Client: The target is a DNA-binding helix-turn-helix protein from Leifsonia aquatica: MARTALTDDERAVGVRLGEALRQRRGIAQLSREGVARDAHISVETLRKAEQGHSPAISFLVLHRICRTLGLSLDALAQTLTEPVEDID

The starting minibinder is: MSLKERVRRYALVVRIAVKNSSPDEDPKEMARAFKDVSAEFLREYPESRKVFEKAFKEIAKLIGEGHGSEELKEELNRKLDELAEEVARQ

Where do they meet?

Consultant: The binder's first two helices cover a hydrophobic patch around target Phe59 and Leu73, bordered by Glu10, Arg67 and Asp74. All structures and binding changes here are computed predictions, not measurements.

Client: Binder Glu25 hydrogen-bonds to target Ser58 and touches Leu60; binder Met30 lies against Phe59 and Leu60. I'd welcome your opinion on whether E25H/M30W pushes predicted affinity up or down.

Consultant: Down. Trp30 keeps both contacts, but His25 loses the hydrogen bond. That loss or tryptophan's bulk may be responsible.

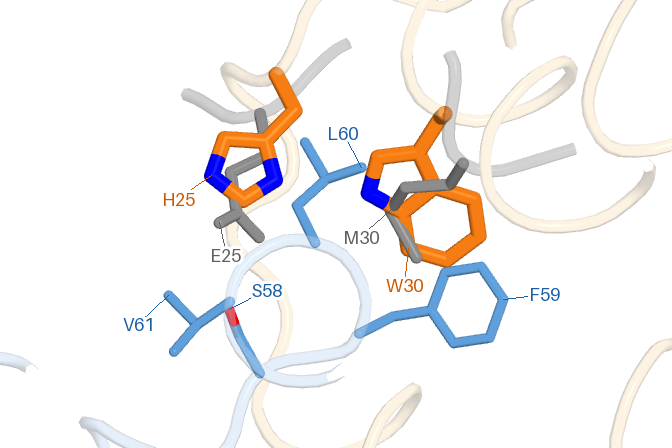
E25H/M30W near target Ser58, Phe59 and Leu60, with old side chains gray, new ones orange and target residues blue. Each close-up shows one of several predicted models, with close polar atoms joined by dashes; a bond that most other predictions lack is treated as absent in the text.

Client: Binder Glu29 touches target Leu60 and pairs with Arg64, while binder Met30 and Phe34 meet Phe59. Does E29F/M30A/F34Y favour binding or disfavour it?

Consultant: The prediction strongly disfavours it. The salt bridge disappears and Ala30 no longer reaches target Leu60, though Tyr34 still meets Phe59. Thinner hydrophobic cover probably contributes.

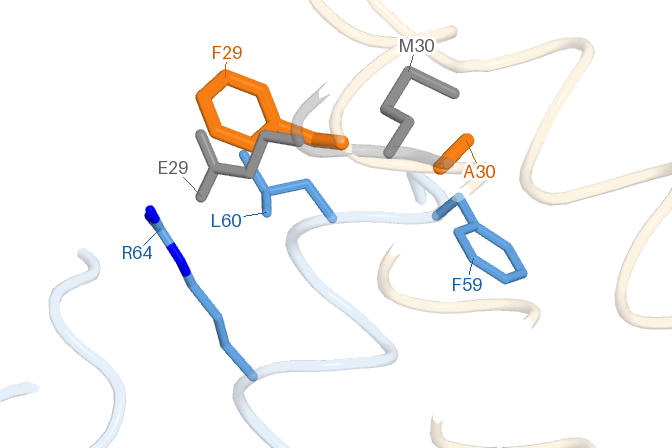
E29F and M30A near target Phe59, Leu60 and Arg64.

Client: Binder Val14 and Ala33 both contact target Phe59, and Ala33 also His63. Say whether V14A/A33R hurts or helps.

Consultant: It hurts predicted binding. Ala14 loses the ring, and Arg33 brings a positive charge near target Arg67, so lost packing and repulsion are both plausible.

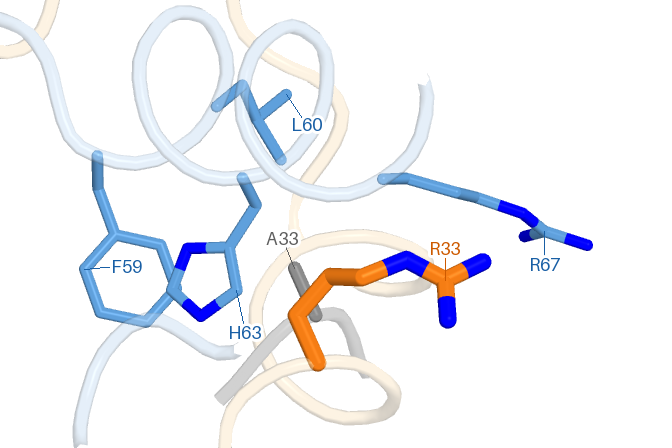
A33R near target Phe59, His63 and Arg67.

Client: Binder Met1 touches target Gln78, binder Asp36 pairs with Arg67, and binder Leu72 has no stable contact. Does M1S/D36E/L72F hurt binding?

Consultant: No, it is predicted to help, and becomes the parent sequence. Glu36 keeps the salt bridge and adds a hydrogen bond to target His63, probably through its longer reach. Ser1 and Phe72 make no lasting contact, but binder Arg6 and Arg9 gain hydrogen bonds to Gln78, so no single replacement can take the credit.

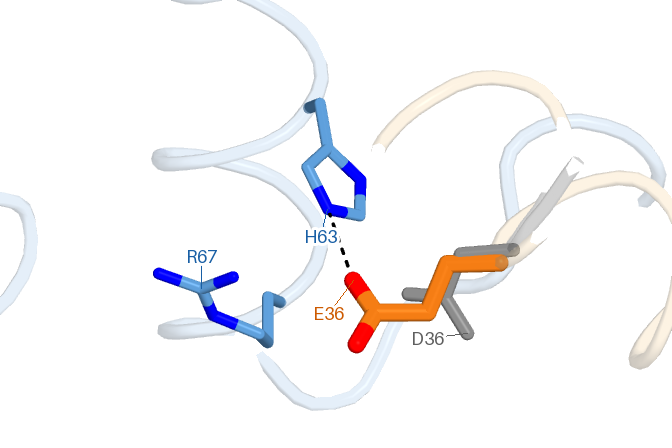
D36E near target His63 and Arg67.

Client: Binder Ile16 rests on target Glu10 and Val13, Ser21 hydrogen-bonds to the target's Phe59 backbone, and Met30 covers that ring. Does I16K/S21Y/M30V push affinity up or down?

Consultant: Sharply down, as modelled. Lys16 retains only target Val13, Tyr21 loses the hydrogen bond, and Val30 only grazes Phe59 and Leu60. Serine's small hydroxyl likely suits that backbone better than a bulky ring.

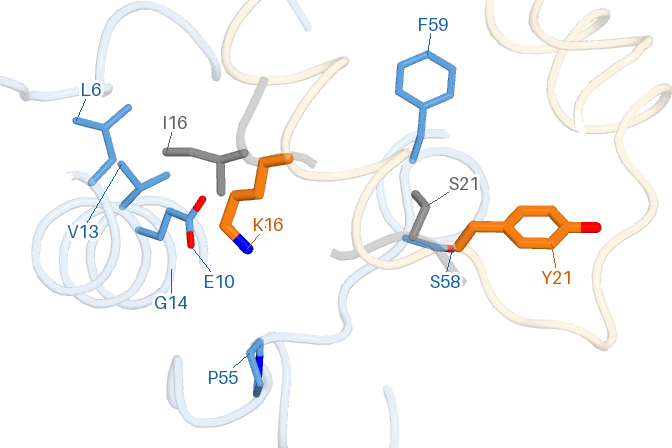
I16K and S21Y near target Glu10, Val13 and Phe59.

Client: Binder Arg9 lies against target Ala77 and hydrogen-bonds to Gln78; binder Ser22 brushes Arg3. Does R9V/S22E favour binding or disfavour it?

Consultant: Predicted binding suffers greatly, despite a salt bridge from Glu22 to target Arg3. Val9 touches Ala77, Leu80 and Thr81, but its side chain cannot hydrogen-bond. Binder Arg6 also loses its bond to Gln78, suggesting this end loosens.

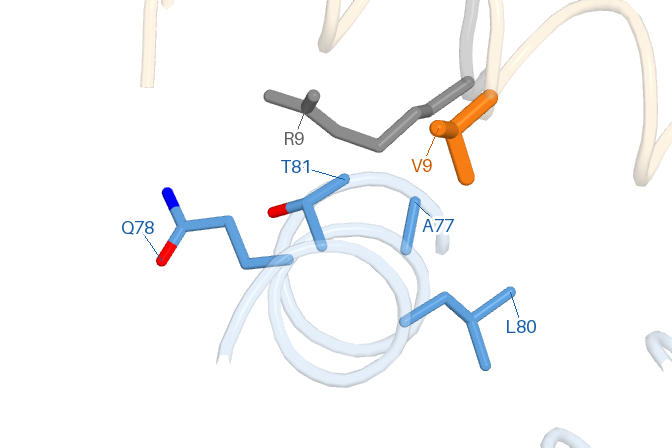
R9V near target Ala77, Gln78, Leu80 and Thr81.

Client: Binder Leu12 contacts target Val13, Glu25 now only skims target Leu60, and binder Glu70 hydrogen-bonds to Thr4. Say whether L12M/E25Y/E70P hurts or helps.

Consultant: It is expected to hurt. None of the new residues holds a target contact, and proline may also disturb the binder's fourth helix.

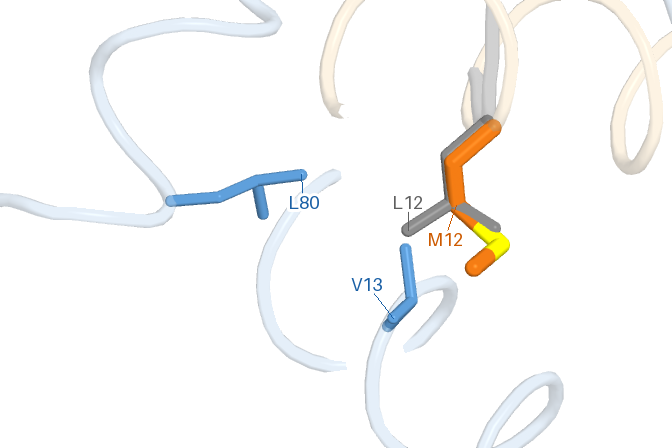
L12M near target Val13 and Leu80.

Client: Binder Arg6 pairs with target Asp74 and bonds to Gln78. Binder Val13 sits among Leu17, Leu73 and Ala77, and binder Phe34 meets Phe59. Does R6H/V13I/F34V hurt binding?

Consultant: Yes, severely in the prediction, and the binder shifts position. His6 hardly reaches target Asp74, Ile13 trades Leu17 for Phe59, and Val34 loses contact. Binder Arg9 takes over the salt bridge, apparently without making up for the losses.

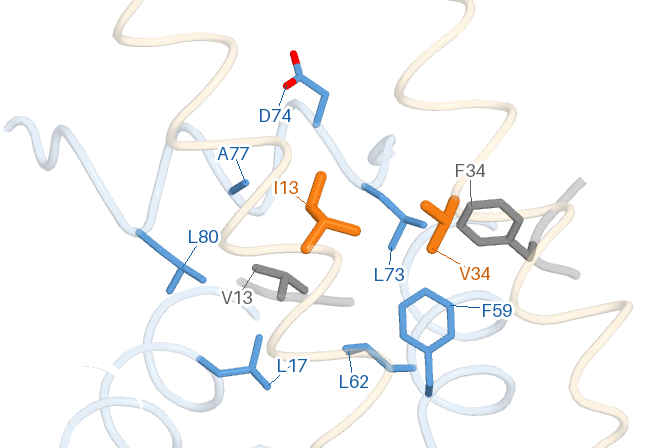
V13I and F34V near target Leu17, Phe59 and Leu73.

Client: Binder Glu36 engages target His63 and Arg67, while binder Glu25 grazes Leu60. What is your opinion of E25Y/E36Q: affinity up or down?

Consultant: Down, by prediction. Neutral Gln36 keeps the hydrogen bond to target His63 but loses the salt bridge, suggesting the charge matters. Tyr25 also loses contact, so the blame is uncertain.

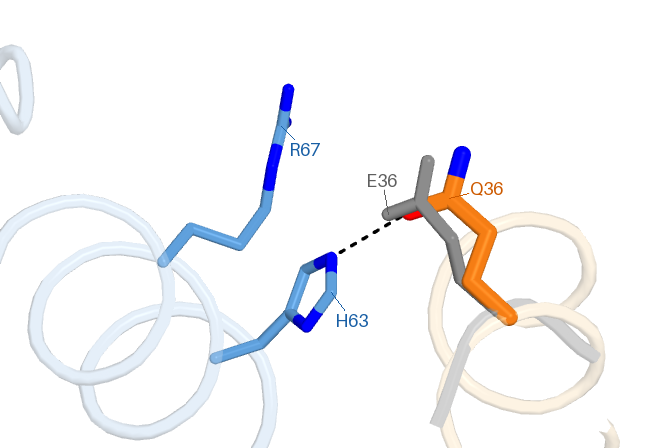
E36Q near target His63 and Arg67.

Client: Binder Arg9 bonds to target Gln78, Lys19 touches target Leu6 and pairs with Glu10, and binder Glu40 meets Ser72. Does R9L/K19R/E40I favour binding or disfavour it?

Consultant: It disfavours computed binding. Leu9 keeps only target Ala77, and Arg19 preserves the salt bridge but leaves Leu6. Ile40 sits against the charged target Asp74, probably a poor match for a hydrocarbon.

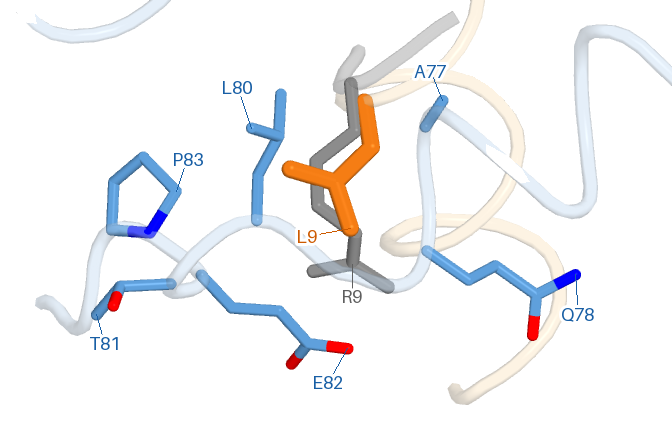
R9L near target Ala77 and Gln78.

Client: Binder Arg6 holds target Asp74 and Gln78, with binder Glu25 near Leu60 and Glu40 against Ser72. Say whether R6Y/E25V/E40N hurts or helps.

Consultant: It hurts predicted binding badly. No reliable placement of the binder emerges, so new contacts cannot be read. Losing the charge opposite target Asp74 is one possible cause.

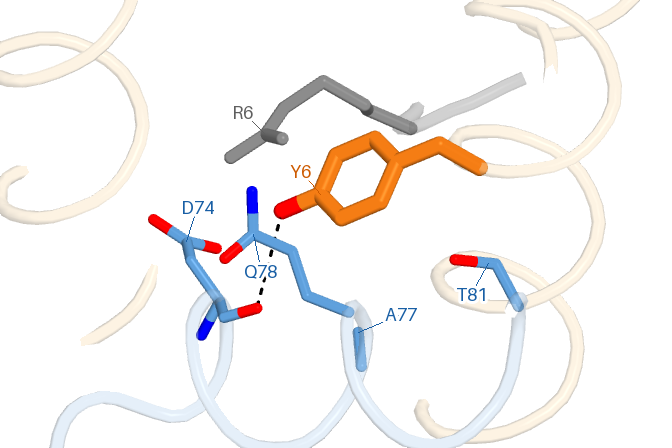
R6Y near target Asp74 and Gln78.

Client: Binder Asn20 hydrogen-bonds to the backbone of target Ser54 and Ile57. Binder Ser22 brushes Arg3, and Gly66 has no regular contact. Does N20Q/S22D/G66A hurt binding?

Consultant: Yes, according to the prediction. Gln20 gives up both bonds for one to the target's Thr4 backbone, Asp22 pairs with Arg3, and Ala66 skims target Met1. Glutamine may be too long for asparagine's niche.

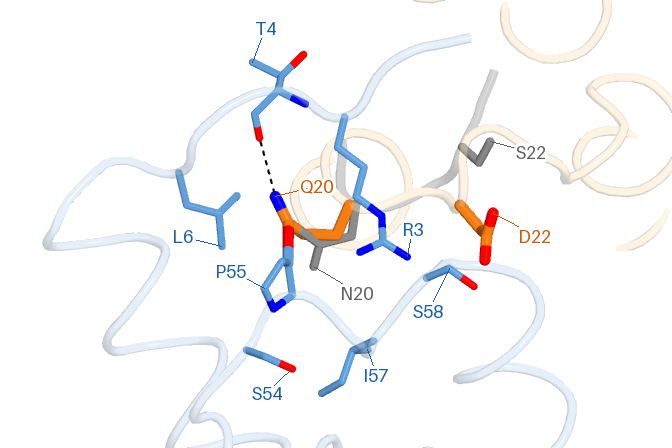
N20Q and S22D near target Arg3, Thr4, Ser54 and Ile57.

Client: Binder Ser22 lightly touches target Arg3, and binder Ala33 contacts Phe59 and His63. I'd welcome your view on whether S22P/A33V pushes affinity up or down.

Consultant: Up, as computed, making this the parent sequence. Val33 adds target Leu60 to its contacts, plausibly filling out the hydrophobic patch, while Pro22 grazes Ser58 and may stiffen its loop. Either could contribute. The gain comes even though binder Glu29 loses its salt bridge to Arg64.

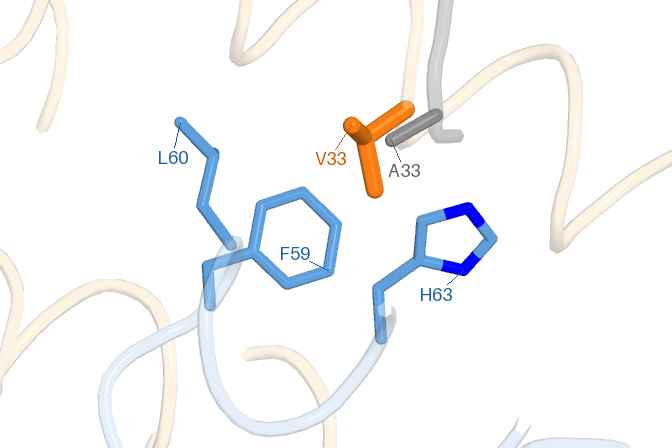
A33V near target Phe59, Leu60 and His63.

Client: Binder Lys4 makes no stable contact, Arg9 bonds to target Gln78, and binder Ile16 touches target Leu6, Glu10 and Val13. Does K4E/R9L/I16V favour binding or disfavour it?

Consultant: Neither, it seems: predicted binding is about level, and the parent sequence stays. Glu4 stays clear, Val16 loses target Leu6, and Leu9 exchanges Ala77 and Gln78 for Leu80 and Thr81. That new packing may offset some of the losses.

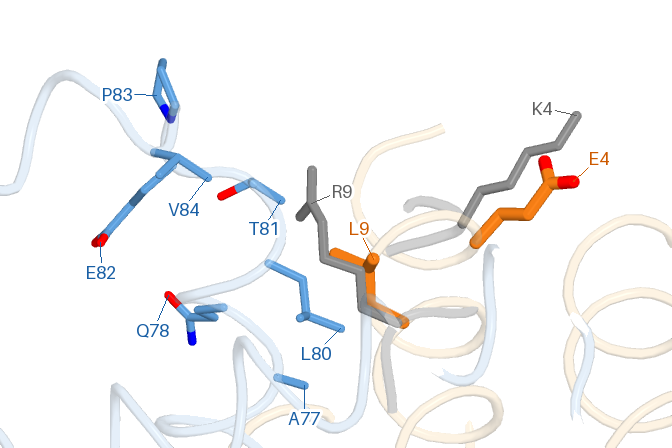
K4E and R9L, with target Gln78, Leu80 and Thr81.

Client: Binder Arg9 contacts target Ala77 and Gln78, and binder Glu25 now rests on Leu60. Say whether R9L/E25D hurts or helps.

Consultant: It hurts, in the model. Asp25 keeps target Leu60, and Leu9 touches Ala77, Leu80 and Thr81, but both arginine bonds to Gln78 vanish. They vanish in the previous variant too, so the contacts don't readily explain the difference.

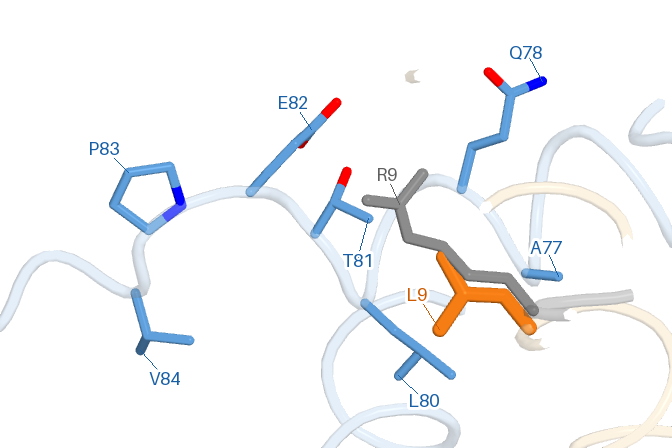
R9L near target Ala77, Leu80 and Thr81.

Client: Binder Asn20 bonds to the target backbone at Ser54 and Ile57, and binder Glu74 skims Arg3. Does N20R/E74Q hurt binding?

Consultant: Yes, predicted binding weakens. Arg20 still touches both residues but bonds to the target's Gly52 backbone instead, while Gln74 grazes target Met1. The long side chain seems to overshoot.

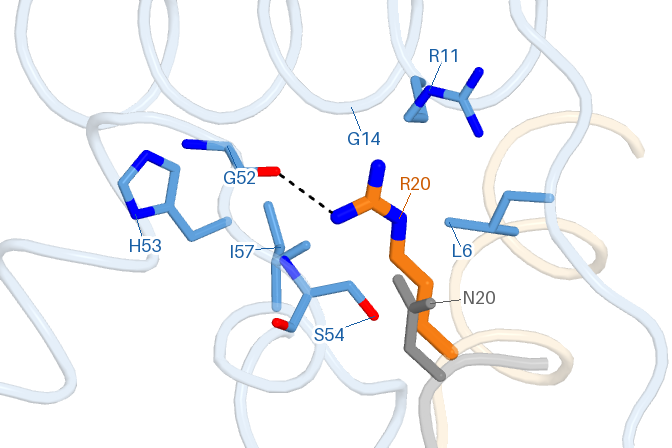
N20R near target Gly52, Ser54 and Ile57.

Client: Binder Glu5 brushes target Val84, Phe34 meets target Phe59, and binder Val37 contacts Phe59, His63 and Leu73. In your opinion, does E5Q/F34L/V37K push affinity up or down?

Consultant: Down is the prediction. Gln5 loses contact and Leu34 keeps target Phe59, but Lys37 leaves that ring. A charge on this hydrophobic patch is probably costly.

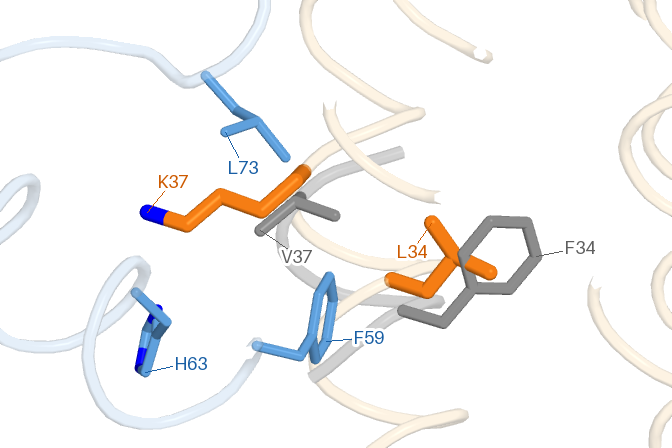
F34L and V37K near target Phe59, His63 and Leu73.

Client: Binder Glu5 grazes target Val84, Ala17 lies against target Phe59 with their backbones hydrogen-bonded, and binder Asn20 holds Ser54 and Ile57. Does E5P/A17L/N20D favour binding or disfavour it?

Consultant: It heavily disfavours modelled binding. Leu17 reaches target Leu62 but loses the backbone bond, perhaps by holding the chains apart. Asp20 lacks asparagine's side-chain donor and loses both its bonds. Pro5 only skims target Glu85 and may strain its own helix.

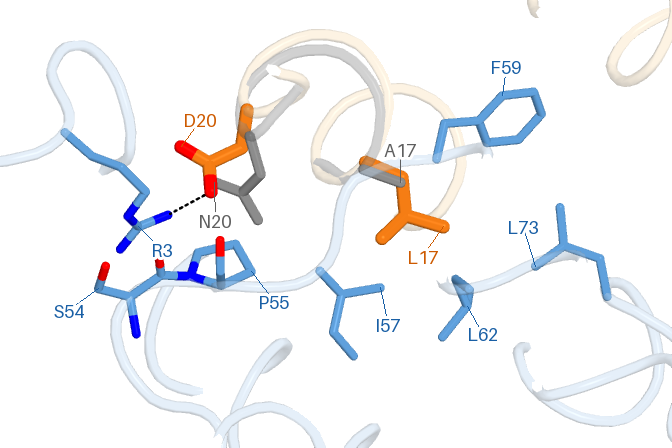
A17L and N20D near target Ser54, Ile57, Phe59 and Leu62.

Client: Which design comes out best?

Consultant: The one carrying M1S/S22P/A33V/D36E/L72F, with a confidently modelled interface and far better predicted binding than the start: SSLKERVRRYALVVRIAVKNSPPDEDPKEMARVFKEVSAEFLREYPESRKVFEKAFKEIAKLIGEGHGSEEFKEELNRKLDELAEEVARQ

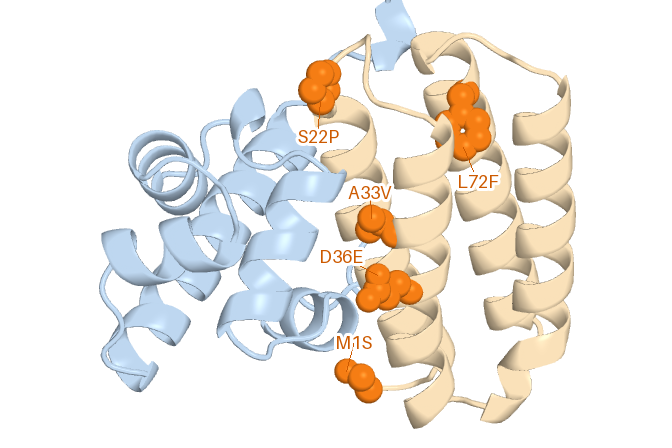
The final complex, with the target pale blue, the binder pale orange and side chains that differ from the start as orange spheres.

Client: So what does this target want from a binder?

Consultant: The replacements come in groups, so individual preferences are inferences. The predictions favour hydrophobic cover for target Phe59 from binder Val14, Met30, Val33, Phe34 and Val37, with binder Val13 against Leu17 and Ala77. Beside that, they favour compact residues that bond to the target backbone: Ala17, Asn20 and Ser21.

At the rim, they favour complementary charges: binder Arg6 opposite target Asp74, Lys19 opposite Glu10, and Glu36 reaching both Arg67 and His63. Binder Arg9 is the safer choice beside Gln78, though one variant tolerates leucine.

They disfavour positive charges at binder positions 33 and 37, smaller side chains at 30 and 34, bulk at 17 and 21, and replacing Arg6, Asn20 or Glu25. An extra salt bridge to target Arg3 does not rescue variants that lose established hydrogen bonds.